User: Which surface does this nanobody cover on its target, an SCF E3 ubiquitin ligase subunit from Basidiomycota?

Target: MVLLTTSDNEHFTVDRDVAERSVLIKQMIEDIGETDQPIPLPNVSSSVLTKVLEYCSHHRHDPPVPADDTDEMRRRATDISEWDAKFIQVDQEMLFEIILAANYLDIKSLLDIGCKTVYV

Starting nanobody: QVQLQESGGGLVQAGGSLRLSCAASGSSISGKSAGWYRQAPGKEREFVAAIYSGGSTYYADSVKGRFTISRDNAKNTVYLQMNSLKPEDTAVYYCAVRAGKYSSRKYWGQGTQVTVSS

Predicted structure:
């Protein structure tokens, strides 16, 4: 389990495999080592983090990000699944918040979906 | 293959300041996380600070508010500004940079001694 705190000081307890869909969180855990201190996410509110963790939980079993982008991975990232399409049906303000959070948390697949949805 | 060289260590009185530099060569540090660790005699190496590719930083509680990590990608260099130094900060300070954006492996410098006298 991983403890996270948000910009509005809410606490989240998250399964490690879900939290580590974020490259930022994964690297923080690796660097800090064993700790009972929450990982602070000062740029993500609790409402936005809830949406982001919903995405990460659904995709918790996706393959790890490879060492570099491949044409196959890039094609998959641009094809919005039915679940992803329903997930991202949010108002425009929440959509931009999700895009900012995905960039901050380094969740490339979520960032790609968010950016594609803005265009559509 | 990244080579890391720390500098800026030395002897300083308590309350003083030092700025450590970590110059990287052989590959760019842009897009990779970097950090500082320290090891006092007879103790295990401990985490001090990290900076991630998006600019996010994280600090050990013992140094938060006194130390600042930064990077200059154009100079291929990582910095640690150390203010309000205490004798407890005395250690060899090591720079580390991730081998790649997604790698768990790190390259390490040789270390620079910081000694804080009372």
């Amino acid at each position: 389990m991983v403890l996270l705190t948000t910009s509005d000081n809410e606490h989240f307890t998250v399964d490690r495999d879900v939290a580590e869909r974020s490259v930022l969180i994964k690297q923080m855990i690796e660097d800090i080592g064993e700790t009972d201190q929450p990982i602070p996410l000062p740029n993500v509110s609790s409402s936005v983090l809830t949406k982001v963790l919903e995405y990460c939980s659904h995709h918790r079993h996706d393959p790890p990000v490879p060492a570099d982008d491949t044409d196959e991975m890039r094609r998959r990232a641009t094809d919005i699944s039915e679940w992803d399409a329903k997930f991202i049906q949010v108002d425009q303000e929440m959509l931009f918040e999700i895009i900012l959070a995905a960039n901050y948390l380094d969740i490339k697949s979520l960032l790609d979906i968010g950016c594609k949805t803005v265009y559509v | 293959q990244v080579q890391l060289q720390e500098s800026g260590g030395g002897l300083v009185q308590a309350g003083g300041s030092l700025r450590l530099s970590c110059a990287a060569s052989g590959s760019s540090i842009s897009g990779k996380s970097a950090g500082w660790y320290r090891q006092a005699p007879g103790k295990e190496r401990e985490f001090v600070a990290a900076i991630y590719s998006g600019g996010s930083t994280y600090y050990a509680d013992s140094v938060k508010g006194r130390f600042t990590i930064s990077r200059d990608n154009a100079k291929n260099t990582v910095y640690l500004q150390m203010n309000s130094l205490k004798p407890e900060d005395t250690a060899v300070y090591y720079c580390a940079v991730r081998a790649g954006k997604y790698s768990s492996r790190k390259y390490w410098g040789q270390g620079t001694q910081v000694t804080v006298s009372s």

Reply: Mainly a helical stretch, where the target's hydrophobic V23, L24, M28 and I32 lie beside polar Q27 and acidic E30 and D31, with P40 and D106 in nearby loops. The binder's CDR2 covers much of the hydrophobic part, while CDR3 meets the acids. Numbering is sequential along each chain, rather than by an antibody scheme. Every structure, gain, loss and tie here is computed, not measured.

User: What do A50->L in CDR2 and S104->R in CDR3 do? A50 grazes target D31, and S104 hydrogen-bonds to target E30.

Reply: Computed binding goes down, so the starting design remains the current lead. L50 rests against target D31, and R104 forms a salt bridge with target E30 but lies near positive K26. Binder F47 and S56 lose contacts. Crowding or charge repulsion could be responsible.

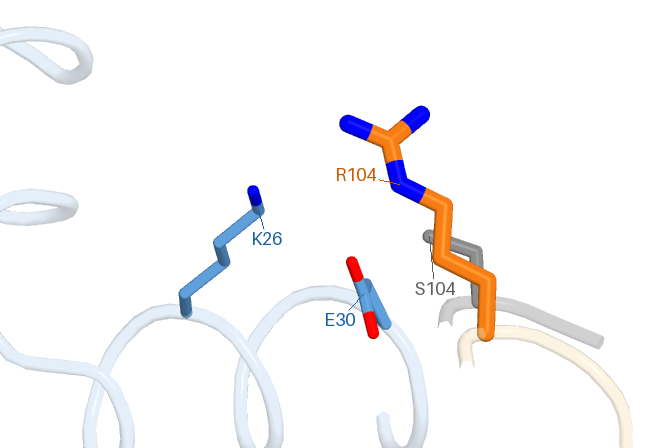
S104->R beside target K26 and E30, with the old side chain gray, the new one orange and target residues blue. The close-ups each come from a single predicted structure, whose polar contacts are dashed; the text goes by what most predictions agree on, which may be fewer bonds.

User: How about S33->R in CDR1, with A50->S and Y58->F in CDR2? S33 and A50 skim target Q27 and D31 respectively, while Y58 lies on target I32 and P40.

Reply: This variant is far less likely to bind, by the model. R33 pairs with target D31 and F58 reaches more hydrophobic surface, but binder Y52 loses target M28 and D31, hydrogen bond included. The arginine may displace a useful tyrosine.

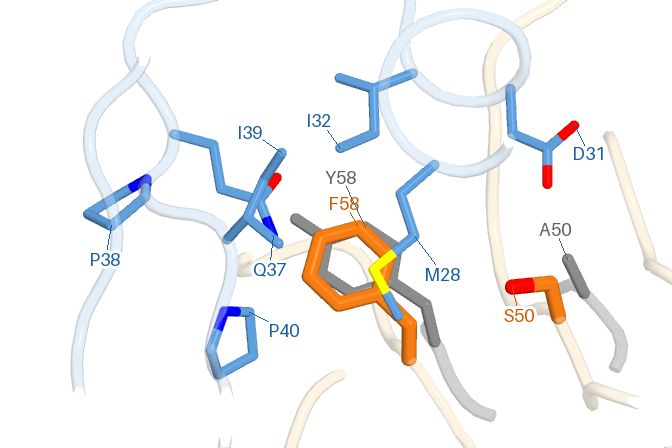
Y58->F and A50->S with target M28, D31, I32 and P40.

User: And G54->N and S56->L in CDR2, with K101->R in CDR3? G54 has no stable contact, S56 touches target L24, and K101 pairs with target D106 while its backbone bonds to Q27.

Reply: Computed binding goes up, and all three changes enter the current lead. N54 lies against target Y104 and hydrogen-bonds to its backbone, L56 spans target L24, M28 and P42, and R101 keeps the lysine's interactions. Fuller coverage by CDR2 plausibly helps, though no change is isolated.

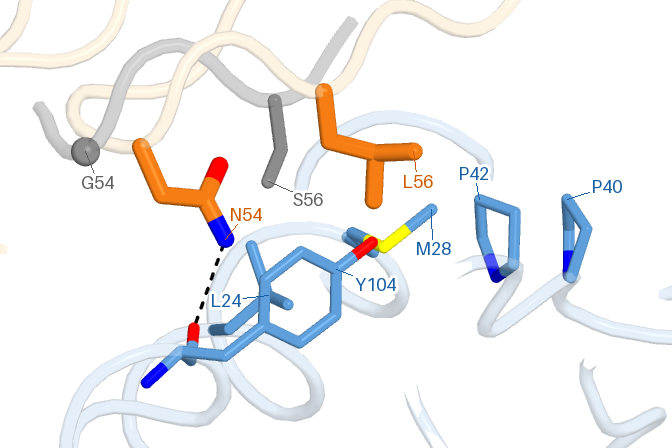
S56->L and G54->N with target L24, M28, P42 and Y104.

User: What follows from N54->Y, R101->L and S104->R? The present residues engage target Y104, D106 and E30, respectively.

Reply: The model finds binding less likely. Y54 hydrogen-bonds to target N103 instead of the Y104 backbone, and R104 pairs with target E30. L101 keeps the backbone bond to target Q27 but cannot form the salt bridge to D106, which may be part of the cost.

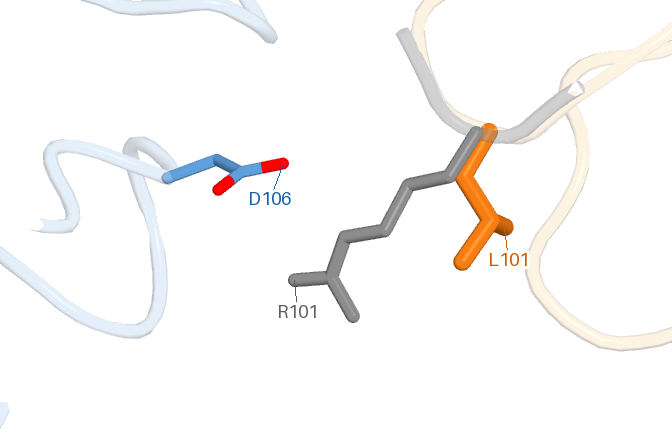
R101->L beside target D106.

User: Suppose the step is L56->N, Y58->P and S104->T. L56 covers target L24, M28 and P42, Y58 covers target M28, I32 and P40, and S104 bonds to target E30.

Reply: Computed binding falls sharply. N56 only brushes the target, P58 retains just target I32, and T104 touches target K26 and E30 without the hydrogen bond. Uncovering the hydrophobic patch is a likely cause, and proline may also strain the backbone.

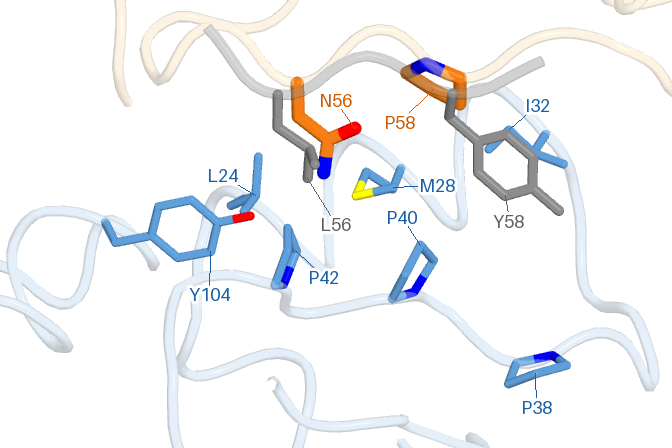
L56->N and Y58->P with target L24, M28, I32 and P40.

User: What about L56->G with R98->Q? L56 sits on that patch, and R98, in CDR3, forms salt bridges with target E30 and D31 and bonds to the Q27 backbone.

Reply: Binding becomes much less likely, by the model. The pose shifts, G56 has no lasting contact, and neutral Q98 bonds to target Q27 but loses both salt bridges. Either the missing charge or the missing hydrophobic side chain could matter.

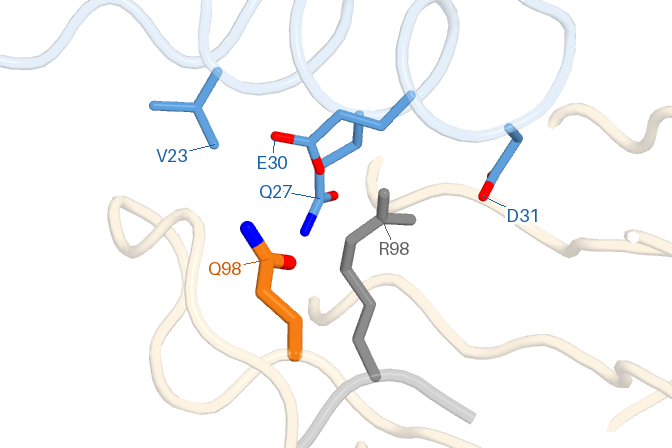
R98->Q with target V23, Q27, E30 and D31.

User: And L56->A with Y58->L? Both present residues touch target M28, with L56 also on L24 and P42, and Y58 on I32 and P40.

Reply: This design is more likely to bind, by the model, and becomes the current lead. A56 touches target L24 and Y104, while L58 keeps the tyrosine's partners. The backbones of binder Y59 and D61 gain hydrogen bonds to target Q37, and framework Y37 bonds to the target's D31 backbone. Smaller nonpolar side chains may let this face settle closer.

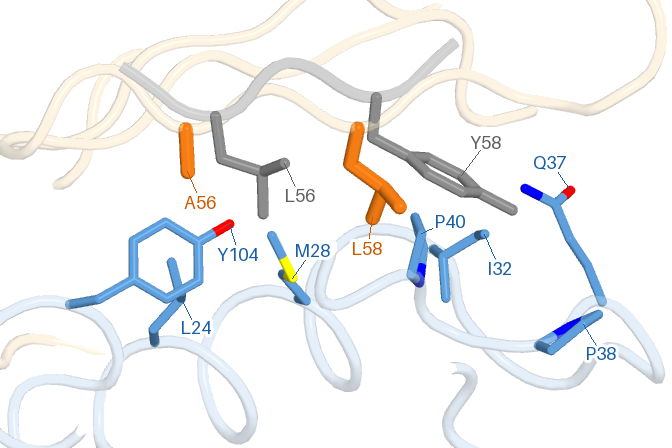
Y58->L and L56->A with target L24, M28, I32, Q37, P40 and Y104.

User: What happens with S33->K and L58->R? S33 grazes target Q27, and L58 covers target M28, I32 and P40.

Reply: Computed binding drops steeply. K33 gains a salt bridge to target D31, but R58 loses target P40, and binder A56 loses both its contacts. A charge at 58 probably suits the hydrophobic patch poorly, though K33 may share the blame.

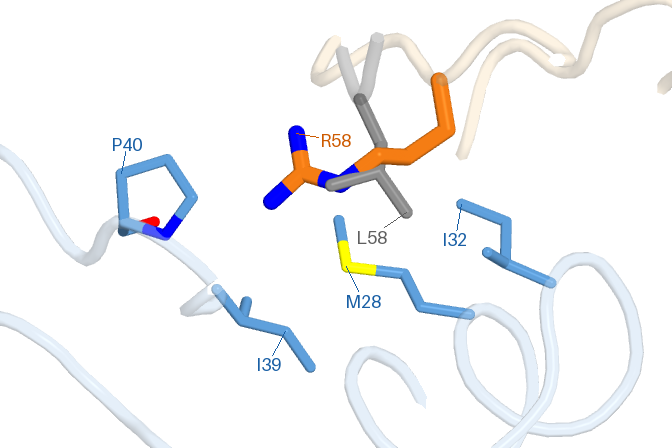
L58->R with target M28, I32, I39 and P40.

User: How do Y59->L in CDR2 and R101->Y fare? The old backbones bond to target Q37 and Q27 respectively, and R101 pairs with target D106.

Reply: Computed binding is about level, so the current lead stays. Both backbone bonds survive, and Y101 touches target V23 and hydrogen-bonds to D106. Those contacts may make up for the salt bridge.

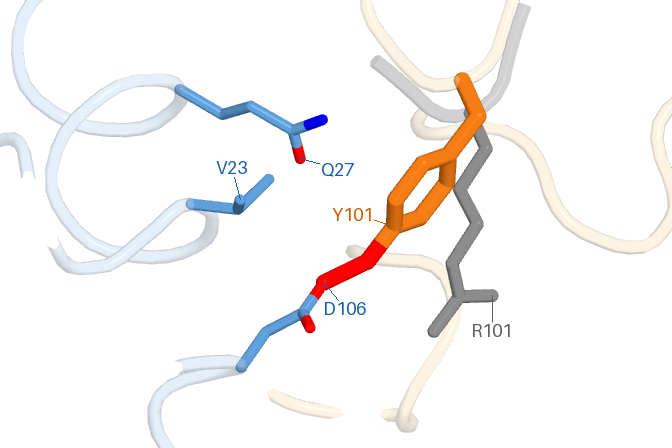
R101->Y with target V23, Q27 and D106.

User: And T57->V with Y59->F, both in CDR2? T57 skims target M28, and Y59 has that backbone bond to target Q37.

Reply: By the model, binding is about as likely as before, and neither change is kept. The contacts stay the same, suggesting that neither hydroxyl group contributes much to the interface.

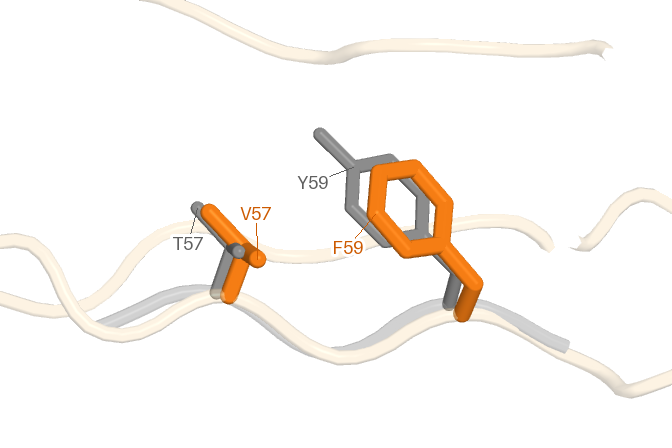
Y59->F and T57->V, with no target residue near enough to draw.

User: What of S33->D and L58->Q? S33 lightly touches target Q27, while L58 lies across target M28, I32 and P40.

Reply: Computed binding declines. D33 stays marginal, and Q58 bonds to the target's M28 backbone but loses P40. Binder Y37 and S104 lose their hydrogen bonds too. A polar group may be a poor trade for leucine, and aspartate may be unwelcome near the target's acids.

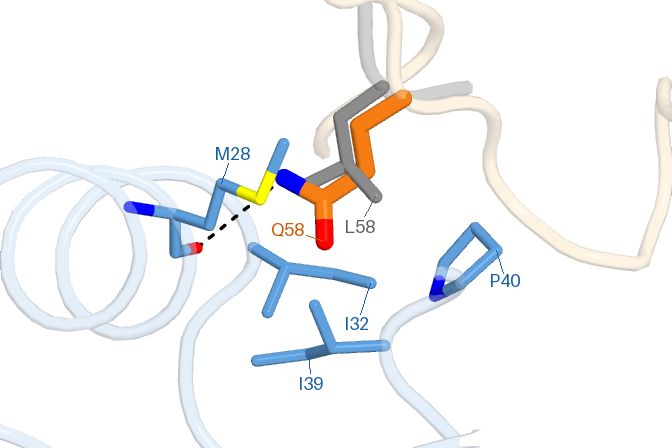
L58->Q with target M28, I32, I39 and P40.

User: Consider R98->Y, Y102->L and S104->N, all in CDR3. R98 holds target Q27, E30 and D31, Y102 touches target V23 and A67, and S104 bonds to target E30.

Reply: The model makes this far less likely to bind. Y98 rests on target D31 and I32 without salt bridges, and neither L102 nor N104 keeps a steady contact. CDR3 appears to lose several anchors at once.

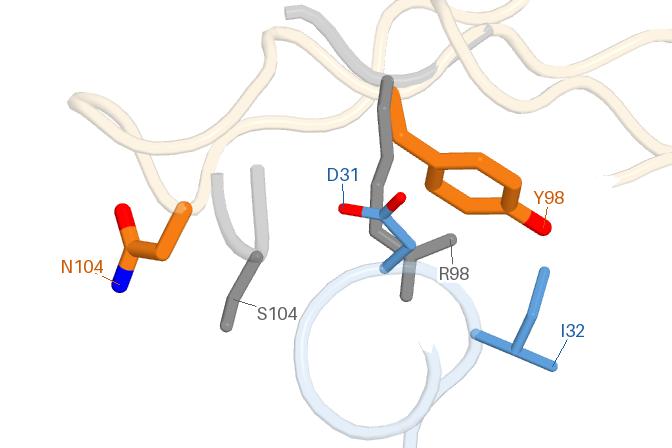
R98->Y and S104->N with target D31 and I32, the old binder overlaid on the new pose.

User: What about Y52->R, L58->H and Y59->D? In CDR2, Y52 contacts target L24, Q27 and M28 and hydrogen-bonds to D31. L58 covers the hydrophobic patch, and Y59 bonds to target Q37.

Reply: Computed binding goes down a long way. No reliable pose emerges, so contacts cannot explain the result. Putting charged and polar groups over hydrophobic surface is one possible cause.

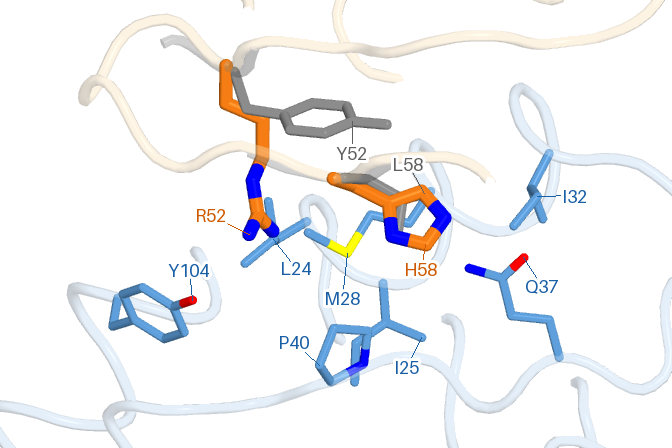
Y52->R and L58->H overlaid on the earlier design's pose, with target L24, M28, I32 and P40.

User: And Y52->I with Y59->V? Y52 spans target L24, Q27, M28 and D31, and Y59 meets target Q37 through its backbone.

Reply: There is a large fall in computed binding. V59 keeps the backbone bond, while I52 retains target L24 and M28 but loses Q27 and D31. Since position 59 tolerates other hydrophobic residues, losing the ring and hydroxyl at 52 is the likelier cause.

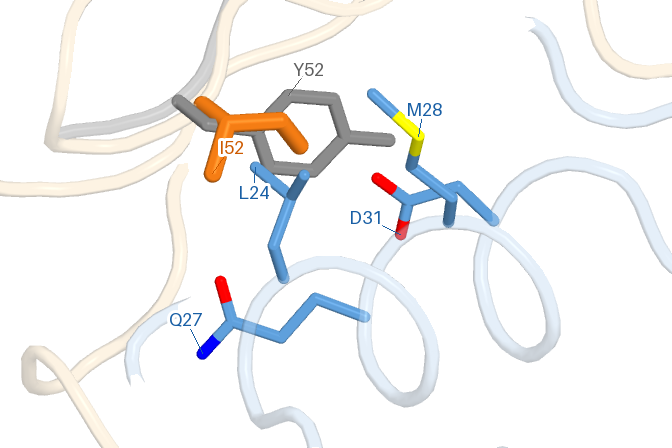
Y52->I with target L24, Q27, M28 and D31.

User: What comes of S33->P, T57->G and S104->T? S33 and T57 brush target Q27 and M28 respectively, and S104 bonds to target E30.

Reply: Computed binding hardly moves, and the current lead stands. P33 and G57 remain peripheral, T104 only grazes target E30, and binder Y37 loses its bond to target D31. Those two hydrogen bonds therefore seem dispensable.

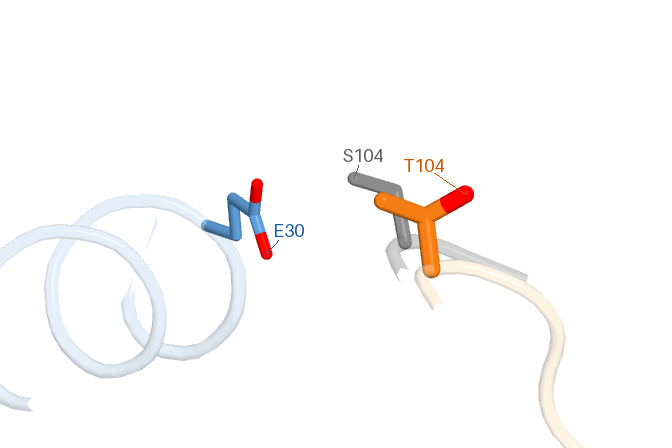
S104->T beside target E30.

User: How about A56->L, L58->I and Y59->S? A56 touches target L24 and Y104, L58 covers target M28, I32 and P40, and Y59 bonds to target Q37.

Reply: This step leaves binding less likely, by the model. L56 reaches target L24, M28 and P42, and I58 and S59 keep their predecessors' contacts, but binder D61 loses its backbone bond to target Q37. Leucine at 56 belongs to an earlier gain, so its value may depend on its neighbours.

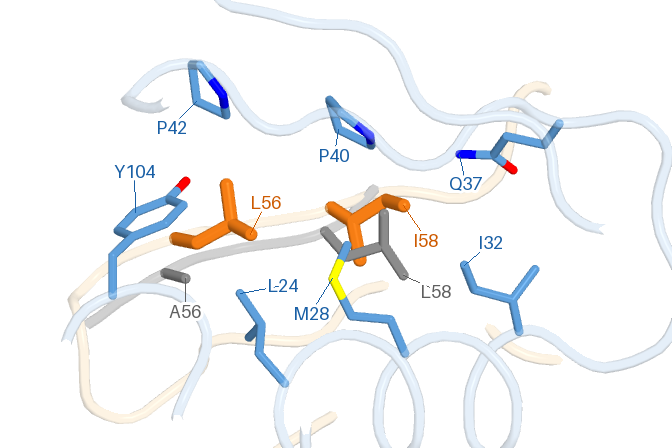
L58->I and A56->L with target L24, M28, I32, Q37, P40 and P42.

User: And R98->Q with S104->N? R98 engages target Q27, E30 and D31, and S104 bonds to target E30.

Reply: Computed binding plunges. Q98 barely reaches target Q27, and N104 skims target V23, K26 and Q27. Because the hydrogen bond from binder 104 seems expendable, the lost arginine salt bridges probably matter most.

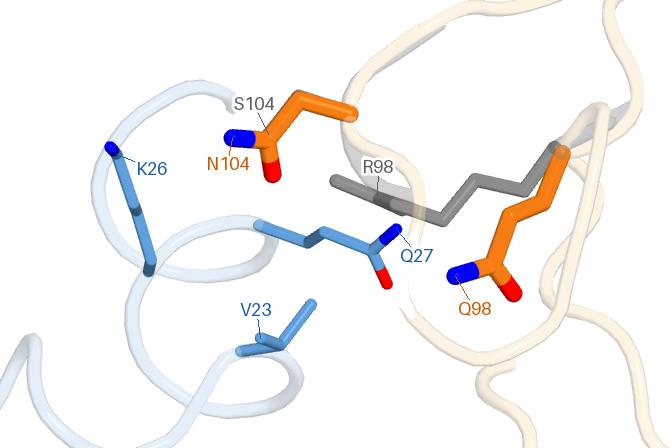
R98->Q and S104->N with target V23, K26 and Q27, the old binder overlaid on the new pose.

User: Which design comes out best overall?

Reply: The one carrying G54->N, S56->A, Y58->L and K101->R, which by the model is far more likely to bind than the start: QVQLQESGGGLVQAGGSLRLSCAASGSSISGKSAGWYRQAPGKEREFVAAIYSNGATLYADSVKGRFTISRDNAKNTVYLQMNSLKPEDTAVYYCAVRAGRYSSRKYWGQGTQVTVSS

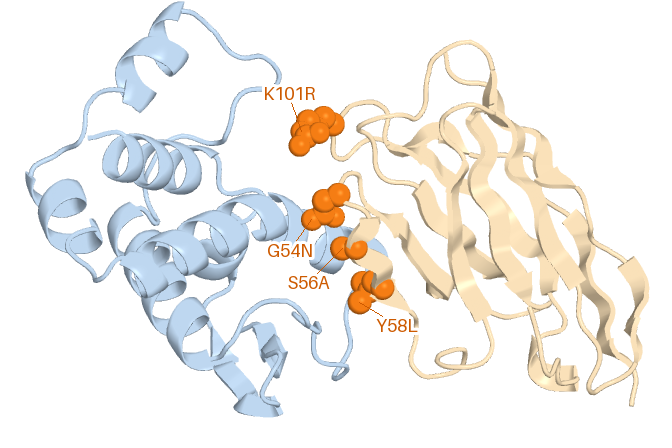
The whole final complex, with the target pale blue, the binder pale orange and side chains that differ from the start as orange spheres.

User: So what does this target want from a binder?

Reply: The predictions favor tyrosine at binder 52, linking the target's hydrophobic L24 and M28 to acidic D31, and arginine at 98, pairing with target E30 and D31. Over the hydrophobic patch they favor leucine at 58 together with small alanine at 56. Asparagine at 54 reaches the target's Y104 backbone, and either arginine or tyrosine at 101 can engage target D106. Binder positions 57 and 59 appear tolerant.

They disfavor replacing Y52 or R98, polar residues or proline at 58, and charge at 33, although each of these is inferred from changes made in combination.